# Fitting a minibinder to Csy4

An arginine on a surface loop gave this site a positively charged landmark, next to a proline-rich stretch and a set of strands. The target was Csy4, a CRISPR-associated endonuclease from Halomonas.

Target sequence: MLTSHYVSMMYRPNPEMAPGIVFSELVGKLHQALAELAESSVGISFPGYSLAPVGLGYELRLHGPEERLGALMAHPWQRGVRDHLIVSDVLPVPEDVQGHRIVKRRQFKVNLDRDRRRWCRRHGKGWEEALQALPDSVADVPNLPYVRLQSRTNGQHFVLNIETQPLSSVATTEGGFNRYGLSAGASVPWF

The starting design was a helical minibinder of 65 residues: MADEMLDQLEKFVDEYTKKNAKHYLFLFKKITDKDFEYLIYHSKDKKRAKRVKKAIKKIVKEAEQ

Predicted starting complex, target first:
Amino acid sequence: MLTSHYVSMMYRPNPEMAPGIVFSELVGKLHQALAELAESSVGISFPGYSLAPVGLGYELRLHGPEERLGALMAHPWQRGVRDHLIVSDVLPVPEDVQGHRIVKRRQFKVNLDRDRRRWCRRHGKGWEEALQALPDSVADVPNLPYVRLQSRTNGQHFVLNIETQPLSSVATTEGGFNRYGLSAGASVPWF
Amino acid sequence: MADEMLDQLEKFVDEYTKKNAKHYLFLFKKITDKDFEYLIYHSKDKKRAKRVKKAIKKIVKEAEQ
């Protein structure tokens, strides 16, 4: 069974790092571990995911087969952030789940950097001025919960917008998960 | 931030007691006294924080019977 088990990772309150920073670090480290292990059967979810107010909540769950989660958790990938988390054992998914959801990366077709380059040419001004004139908020797109990551190949910072789709009574397993643990077709149990 | 975490813990307690969400038990067992001291110290309503602590401790104690 693809998502028979889970690991819960709960934010531990501390004065140094807010939850969004902790989960951004955690997802970045998870990505490195999933890539190193060539793992496509481990997904993530955020049970406290909310659009009002916008946020990921205070819990990240890993979903997958017992053996794959066991191997992942034996890898020391979360070192450096573990002190900011309360981490469960690998546990079976409850029998009475609410249903299943697809948790995926959402990308928008707006290209603000192209618009900012155009703004610079039109006004004869620099990039920082363009960022202030055309902040991310001028894109006509929904404001979603997100993590901030750094690309492994070019070092650029980027935002990983997260969409949690509506509850379904039917689990989907086709497509699995990508190397961020976000759906490439597979759902996670919701409970 | 302490207050937002207390909001979440109260929600988990409500789900545990009212909706039989037993899967939160592992979390409740892993919250340390030091974690509670941090939440109490930094909360705006310390009586609320202490009530949340008491509710969680009661849940853990009853589950061990």

Every structure and binding effect described here was computed, not measured.

The binder's first helix lay against the target's Met10 and Tyr58, its second crossed the strands around Ile86, and its third met the loop carrying that arginine, Arg12. A script made each set of changes on the best binder so far, which we will call the working design.

## 1. T32D/D35K

We begin at the arginine. The binder's loop residue Thr32 only grazed target Arg12, while Asp35, on helix 3, formed a salt bridge with it. With both changed, predicted affinity decreased sharply, and the starting design stayed. No reliable binding arrangement emerged. Lysine facing arginine was plausibly repulsive, although the new aspartate may have shared the blame.

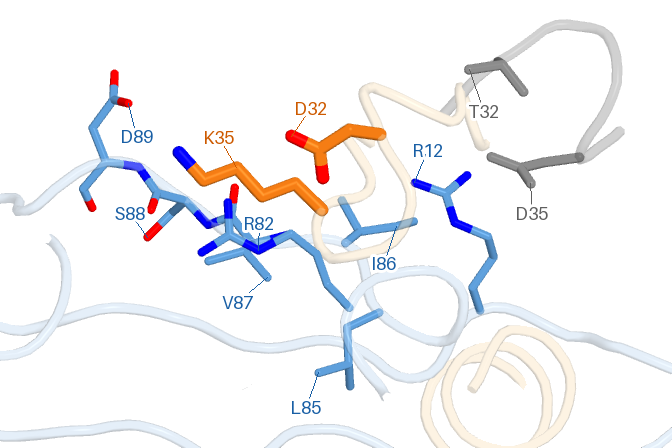
T32D/D35K overlaid on the earlier pose near target Arg12, with old side chains gray, new ones orange and target residues blue. These views use one predicted model apiece and draw its polar contacts as dashes; the text goes by what most predictions agree on, which may be fewer bonds.

## 2. F12K/T32Q

Phe12, on the binder's first helix, had rested against target Met10, and Thr32 had scarcely reached target Arg12. Replacing them brought a large increase in predicted affinity, and this became the working design.

Lys12 formed a salt bridge with the target's Glu59, and the longer Gln32 hydrogen-bonded to Arg12. Each change apparently gave a charged target residue a suitable partner, but we cannot divide the credit.

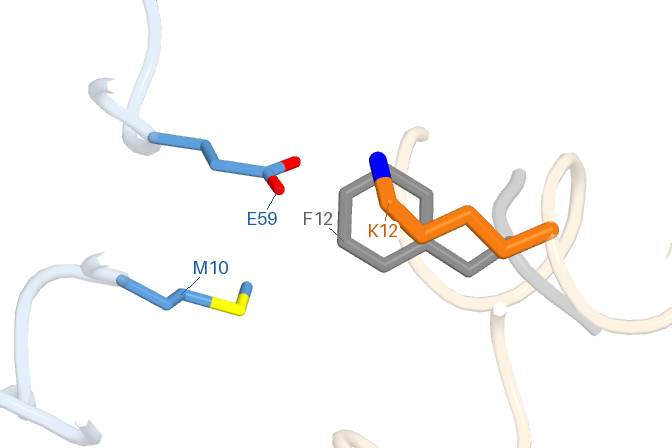
F12K beside target Met10 and Glu59.

## 3. K30R

On helix 2, Lys30 lay against the target's Ile86. Arginine left predicted affinity essentially unchanged and was not kept. It preserved that packing, hydrogen-bonded to the backbone of target Val87 and formed a salt bridge with Asp89. Perhaps the bridge only repaid the cost of shedding water and ordering a flexible side chain.

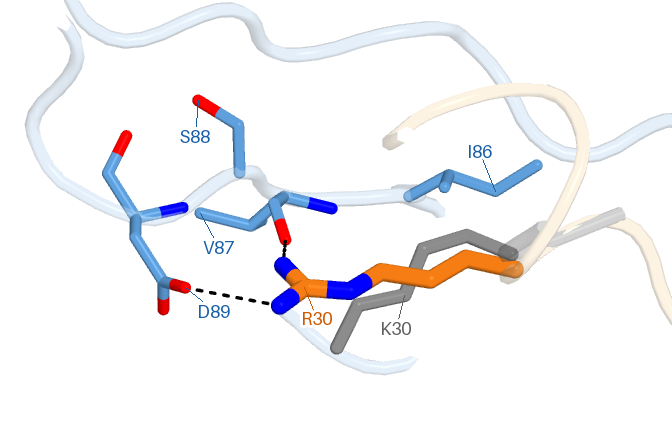
K30R with target Ile86, Val87 and Asp89.

## 4. L27I

Leu27, also on helix 2, touched two hydrophobic target residues, Met10 and Ile86. When its isomer took over, predicted affinity decreased steeply, so leucine stayed. The binder could not be placed with confidence. Isoleucine branches closer to the backbone, which may have suited both the helix and this patch less well.

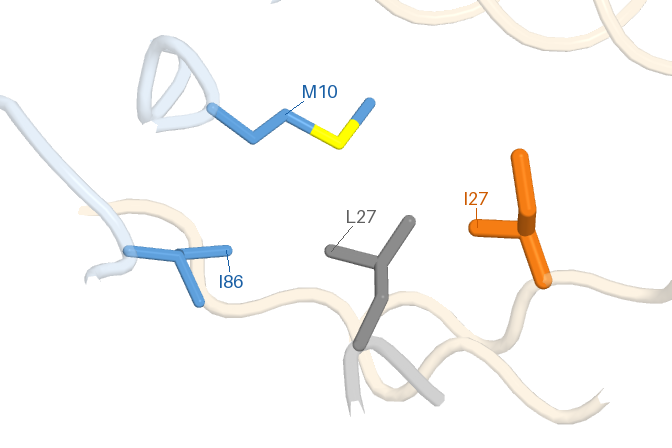
L27I overlaid on the earlier pose, by target Met10 and Ile86.

## 5. M5W/L27W

Here tryptophans replaced Met5, which contacted target Tyr11, Pro13 and Tyr58 from helix 1, and Leu27, over Met10 and Ile86. The result was a large decrease in predicted affinity, and both were discarded.

Trp5 kept Pro13 but traded the tyrosines for Met10, while Trp27 spread onto target Ser8, Met9 and Glu59. Elsewhere, the binder's Gln32 lost its hydrogen bond. The combined bulk probably disturbed how the helices sat.

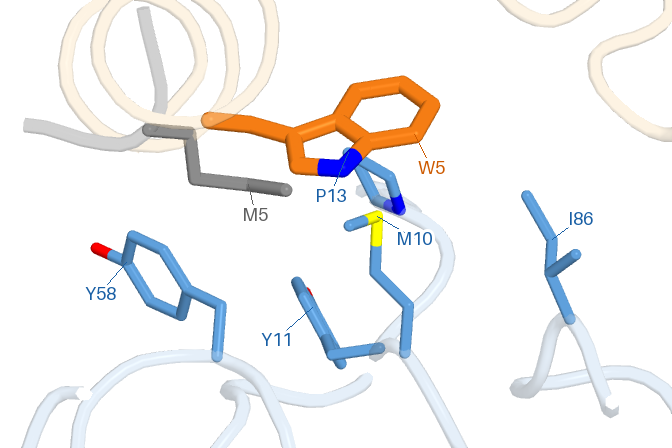
M5W among target Met10, Tyr11, Pro13 and Tyr58.

## 6. K34E

Lys34, on helix 3, held a positive charge close to the target's Arg12. With that charge reversed, predicted affinity stayed about level, and the working design kept lysine. Glutamate found no lasting partner on the target, and the repulsion it removed had presumably been mild.

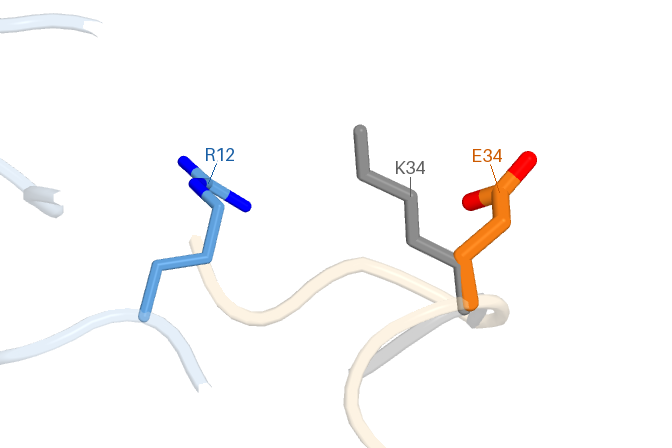
K34E near target Arg12.

## 7. H23M

His23 sat on helix 2 against the target's Pro94 and Phe191. Methionine decreased predicted affinity and was set aside. It touched the same two residues, although the binder's Phe26 lost contact with target Asp89. A flat, rigid ring may have matched proline and phenylalanine better than a flexible chain did.

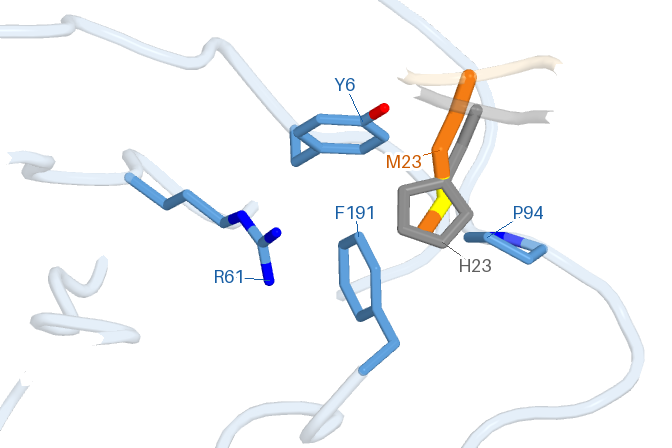
H23M with target Pro94 and Phe191.

## 8. Q8F

Back on helix 1, Gln8 leaned on the target's Tyr58. With phenylalanine there, predicted affinity decreased, so glutamine remained. The ring reached both Tyr58 and Met10, and binder Tyr24 gained a hydrogen bond to target Arg61. However, the bridge from binder Lys12 to target Glu59 disappeared, which may have outweighed those gains.

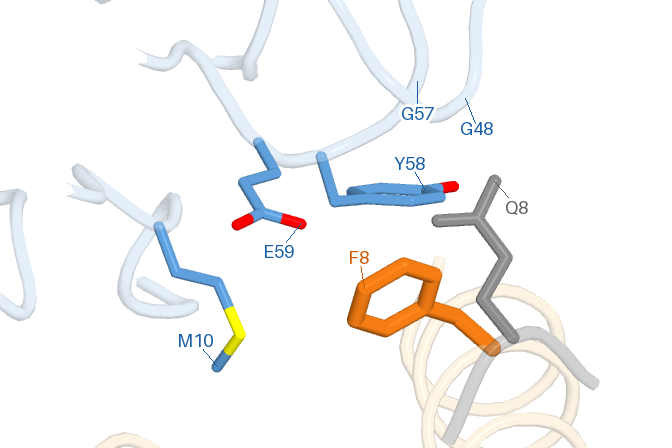
Q8F beside target Met10, Tyr58 and Glu59.

## 9. F26L/K30R

This design changed two residues on helix 2: Phe26, which covered target Ser88, Asp89 and Leu91, and Lys30, next to Ile86. Predicted affinity decreased greatly, and the pair was dropped. There was no dependable model of the contacts. Since K30R alone had been roughly neutral, the likelier cause was the loss of the broad aromatic ring.

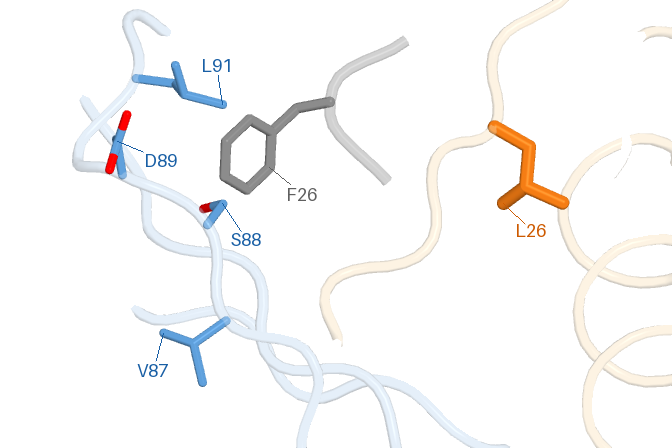
F26L overlaid on the earlier pose, near target Ser88, Asp89 and Leu91.

## 10. Y38H

From helix 3, Tyr38 lay along the target's Pro13, Asn14 and Pro15 and hydrogen-bonded to the Asn14 backbone. Histidine produced a decrease in predicted affinity and was not adopted. It still touched Pro13 and Asn14 but lost Pro15 and the hydrogen bond, suggesting that the smaller ring lacked tyrosine's reach.

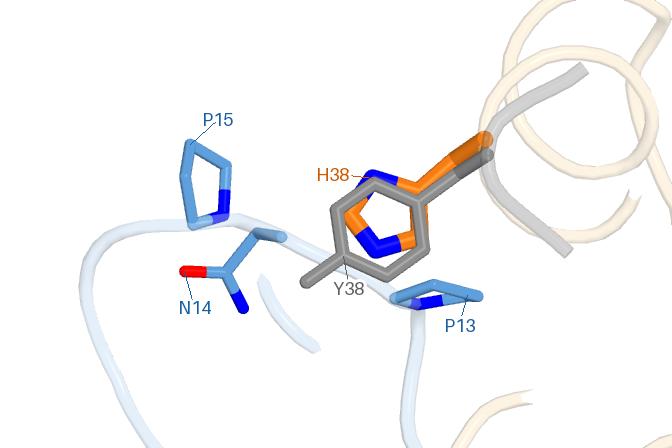
Y38H along target Pro13, Asn14 and Pro15.

## 11. K30E/Y38I

Next, Lys30, beside target Ile86, became glutamate, and Tyr38, on the target's proline-rich loop, became isoleucine. A steep decrease in predicted affinity followed, and neither was retained. The binder's placement was too uncertain to assign contacts. Isoleucine lacked tyrosine's ring and hydroxyl, and glutamate might have repelled target Asp89, so either could have contributed.

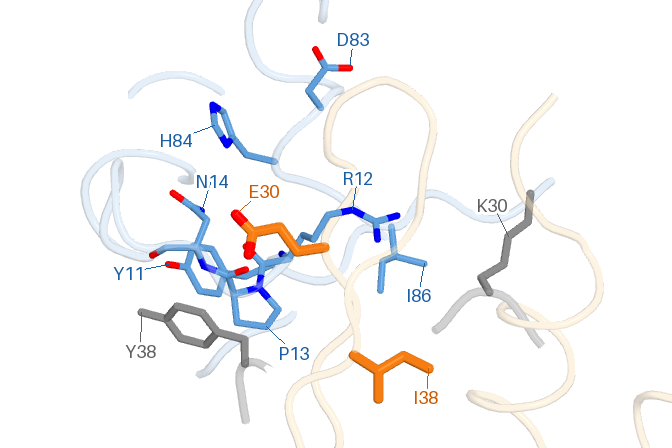
K30E/Y38I overlaid on the earlier pose, with target Pro13, Asn14 and Ile86.

## 12. F26Y/D35Q

One change added a hydroxyl to Phe26, over target Ser88, Asp89 and Leu91. The other neutralized Asp35, which touched target Pro13 and paired with Arg12. Together they decreased predicted affinity by a wide margin and were rejected.

Tyr26 hydrogen-bonded to target Ser8 and reached Ile86. Gln35 kept its packing, but Arg12 lost both the salt bridge and its hydrogen bond with binder Gln32. Those losses offered a likely explanation, though neither change was tested alone.

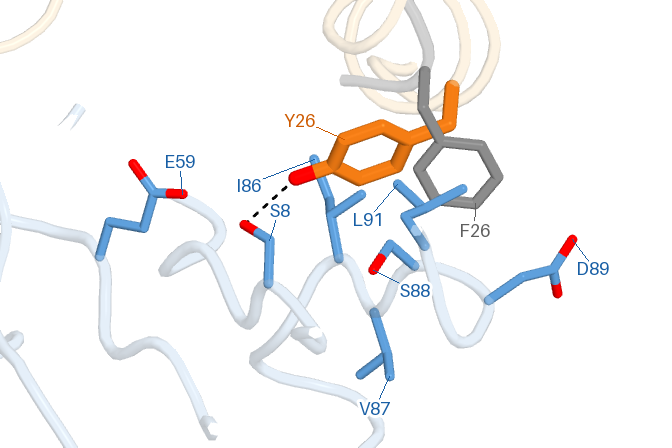
F26Y with target Ser8, Ile86, Ser88 and Leu91.

## 13. F26W

Phe26, still against the target's Ser88, Asp89 and Leu91, now became tryptophan. Predicted affinity increased greatly, making this the working design.

The indole kept Ser88 and Leu91, gave up Asp89, and added target Ser8, Ile86 and Val87. With only one change, the credit was clear. The wider ring probably covered these strands more completely, consistent with the decrease seen in the design with leucine here.

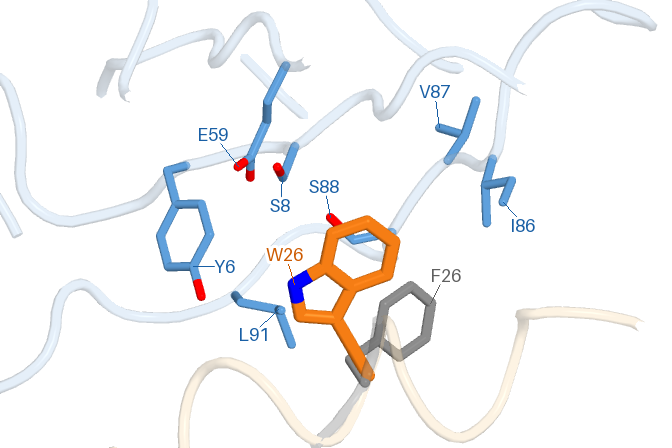
F26W among target Ser8, Ile86, Val87, Ser88 and Leu91.

## 14. M1Y/T17I

At the binder's tip, Met1 touched target Tyr11, Pro13 and Tyr58, whereas Thr17, on helix 1, had no persistent target contact. Changing both decreased predicted affinity, and the working design stood. Tyr1 lay on target Ala18 and Pro19 instead, while Ile17 remained unengaged. Leaving methionine's patch may have been costly, but this pair alone could not show that.

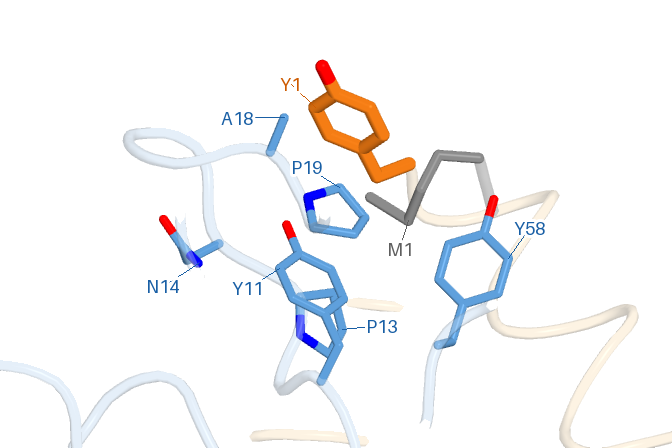
M1Y with target Tyr11, Pro13, Ala18, Pro19 and Tyr58.

## 15. M1Y

This time only Met1 changed, from the same position against target Tyr11, Pro13 and Tyr58. Predicted affinity again decreased, and methionine stayed.

Tyrosine once more moved to target Ala18 and Pro19. In both designs, binder Lys30 left target Ile86 and binder Gln32 lost its hydrogen bond to Arg12. M1Y was therefore sufficient for a decrease, perhaps because a rigid ring could not settle where flexible methionine had.

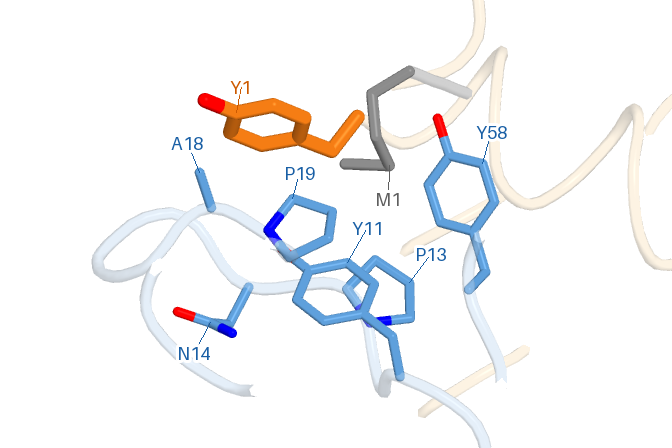
M1Y alone, near target Tyr11, Ala18, Pro19 and Tyr58.

## 16. F36L

Phe36, on helix 3, made no sustained contact with the target. Leucine made little difference to predicted affinity and was not carried forward. It found no target partner either, which probably explained the tolerance.

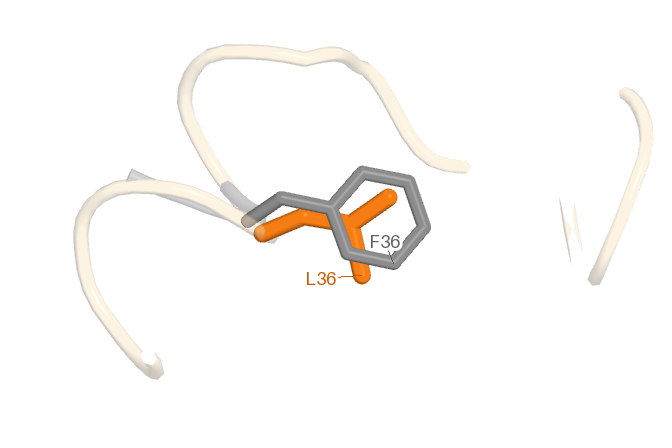
F36L, with no target residue near enough to draw.

## What Csy4 asked of a binder

The best was design 13, carrying F12K/T32Q/F26W, with a confidently modelled interface and a large increase in predicted affinity over the start.

Final sequence: MADEMLDQLEKKVDEYTKKNAKHYLWLFKKIQDKDFEYLIYHSKDKKRAKRVKKAIKKIVKEAEQ

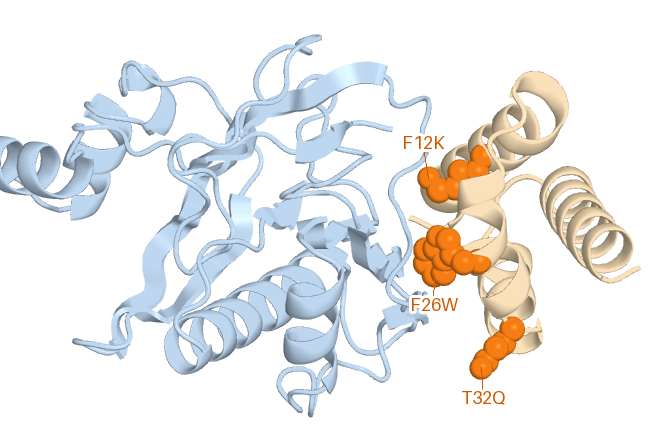
The final complex, with the target pale blue, the binder pale orange and the F12K/T32Q/F26W side chains as orange spheres.

On helix 2, the predictions favored a broad aromatic residue, Trp26, across the target's strands, with Leu27 over Met10 and Ile86 and the ring of His23 against Pro94 and Phe191. Binder position 30 accepted lysine or arginine.

Around the target's loop, they favored the binder's polar Gln32 and acidic Asp35 as partners for Arg12, and Tyr38 along the prolines. Near the binder's N-terminus, flexible Met1, Met5 and Gln8 gathered around target Tyr58, while Lys12 paired with target Glu59. The evidence for binder positions 5, 12, 32 and 35 came only from paired changes.

The predictions argued against aromatic bulk at binder positions 1 and 8, isoleucine at 27 and a shorter side chain at 38. Less directly, they discouraged tryptophans at both 5 and 27, shrinking position 26 and removing the acid at 35. Extra contacts alone did not ensure higher predicted affinity, especially when existing polar pairings were lost.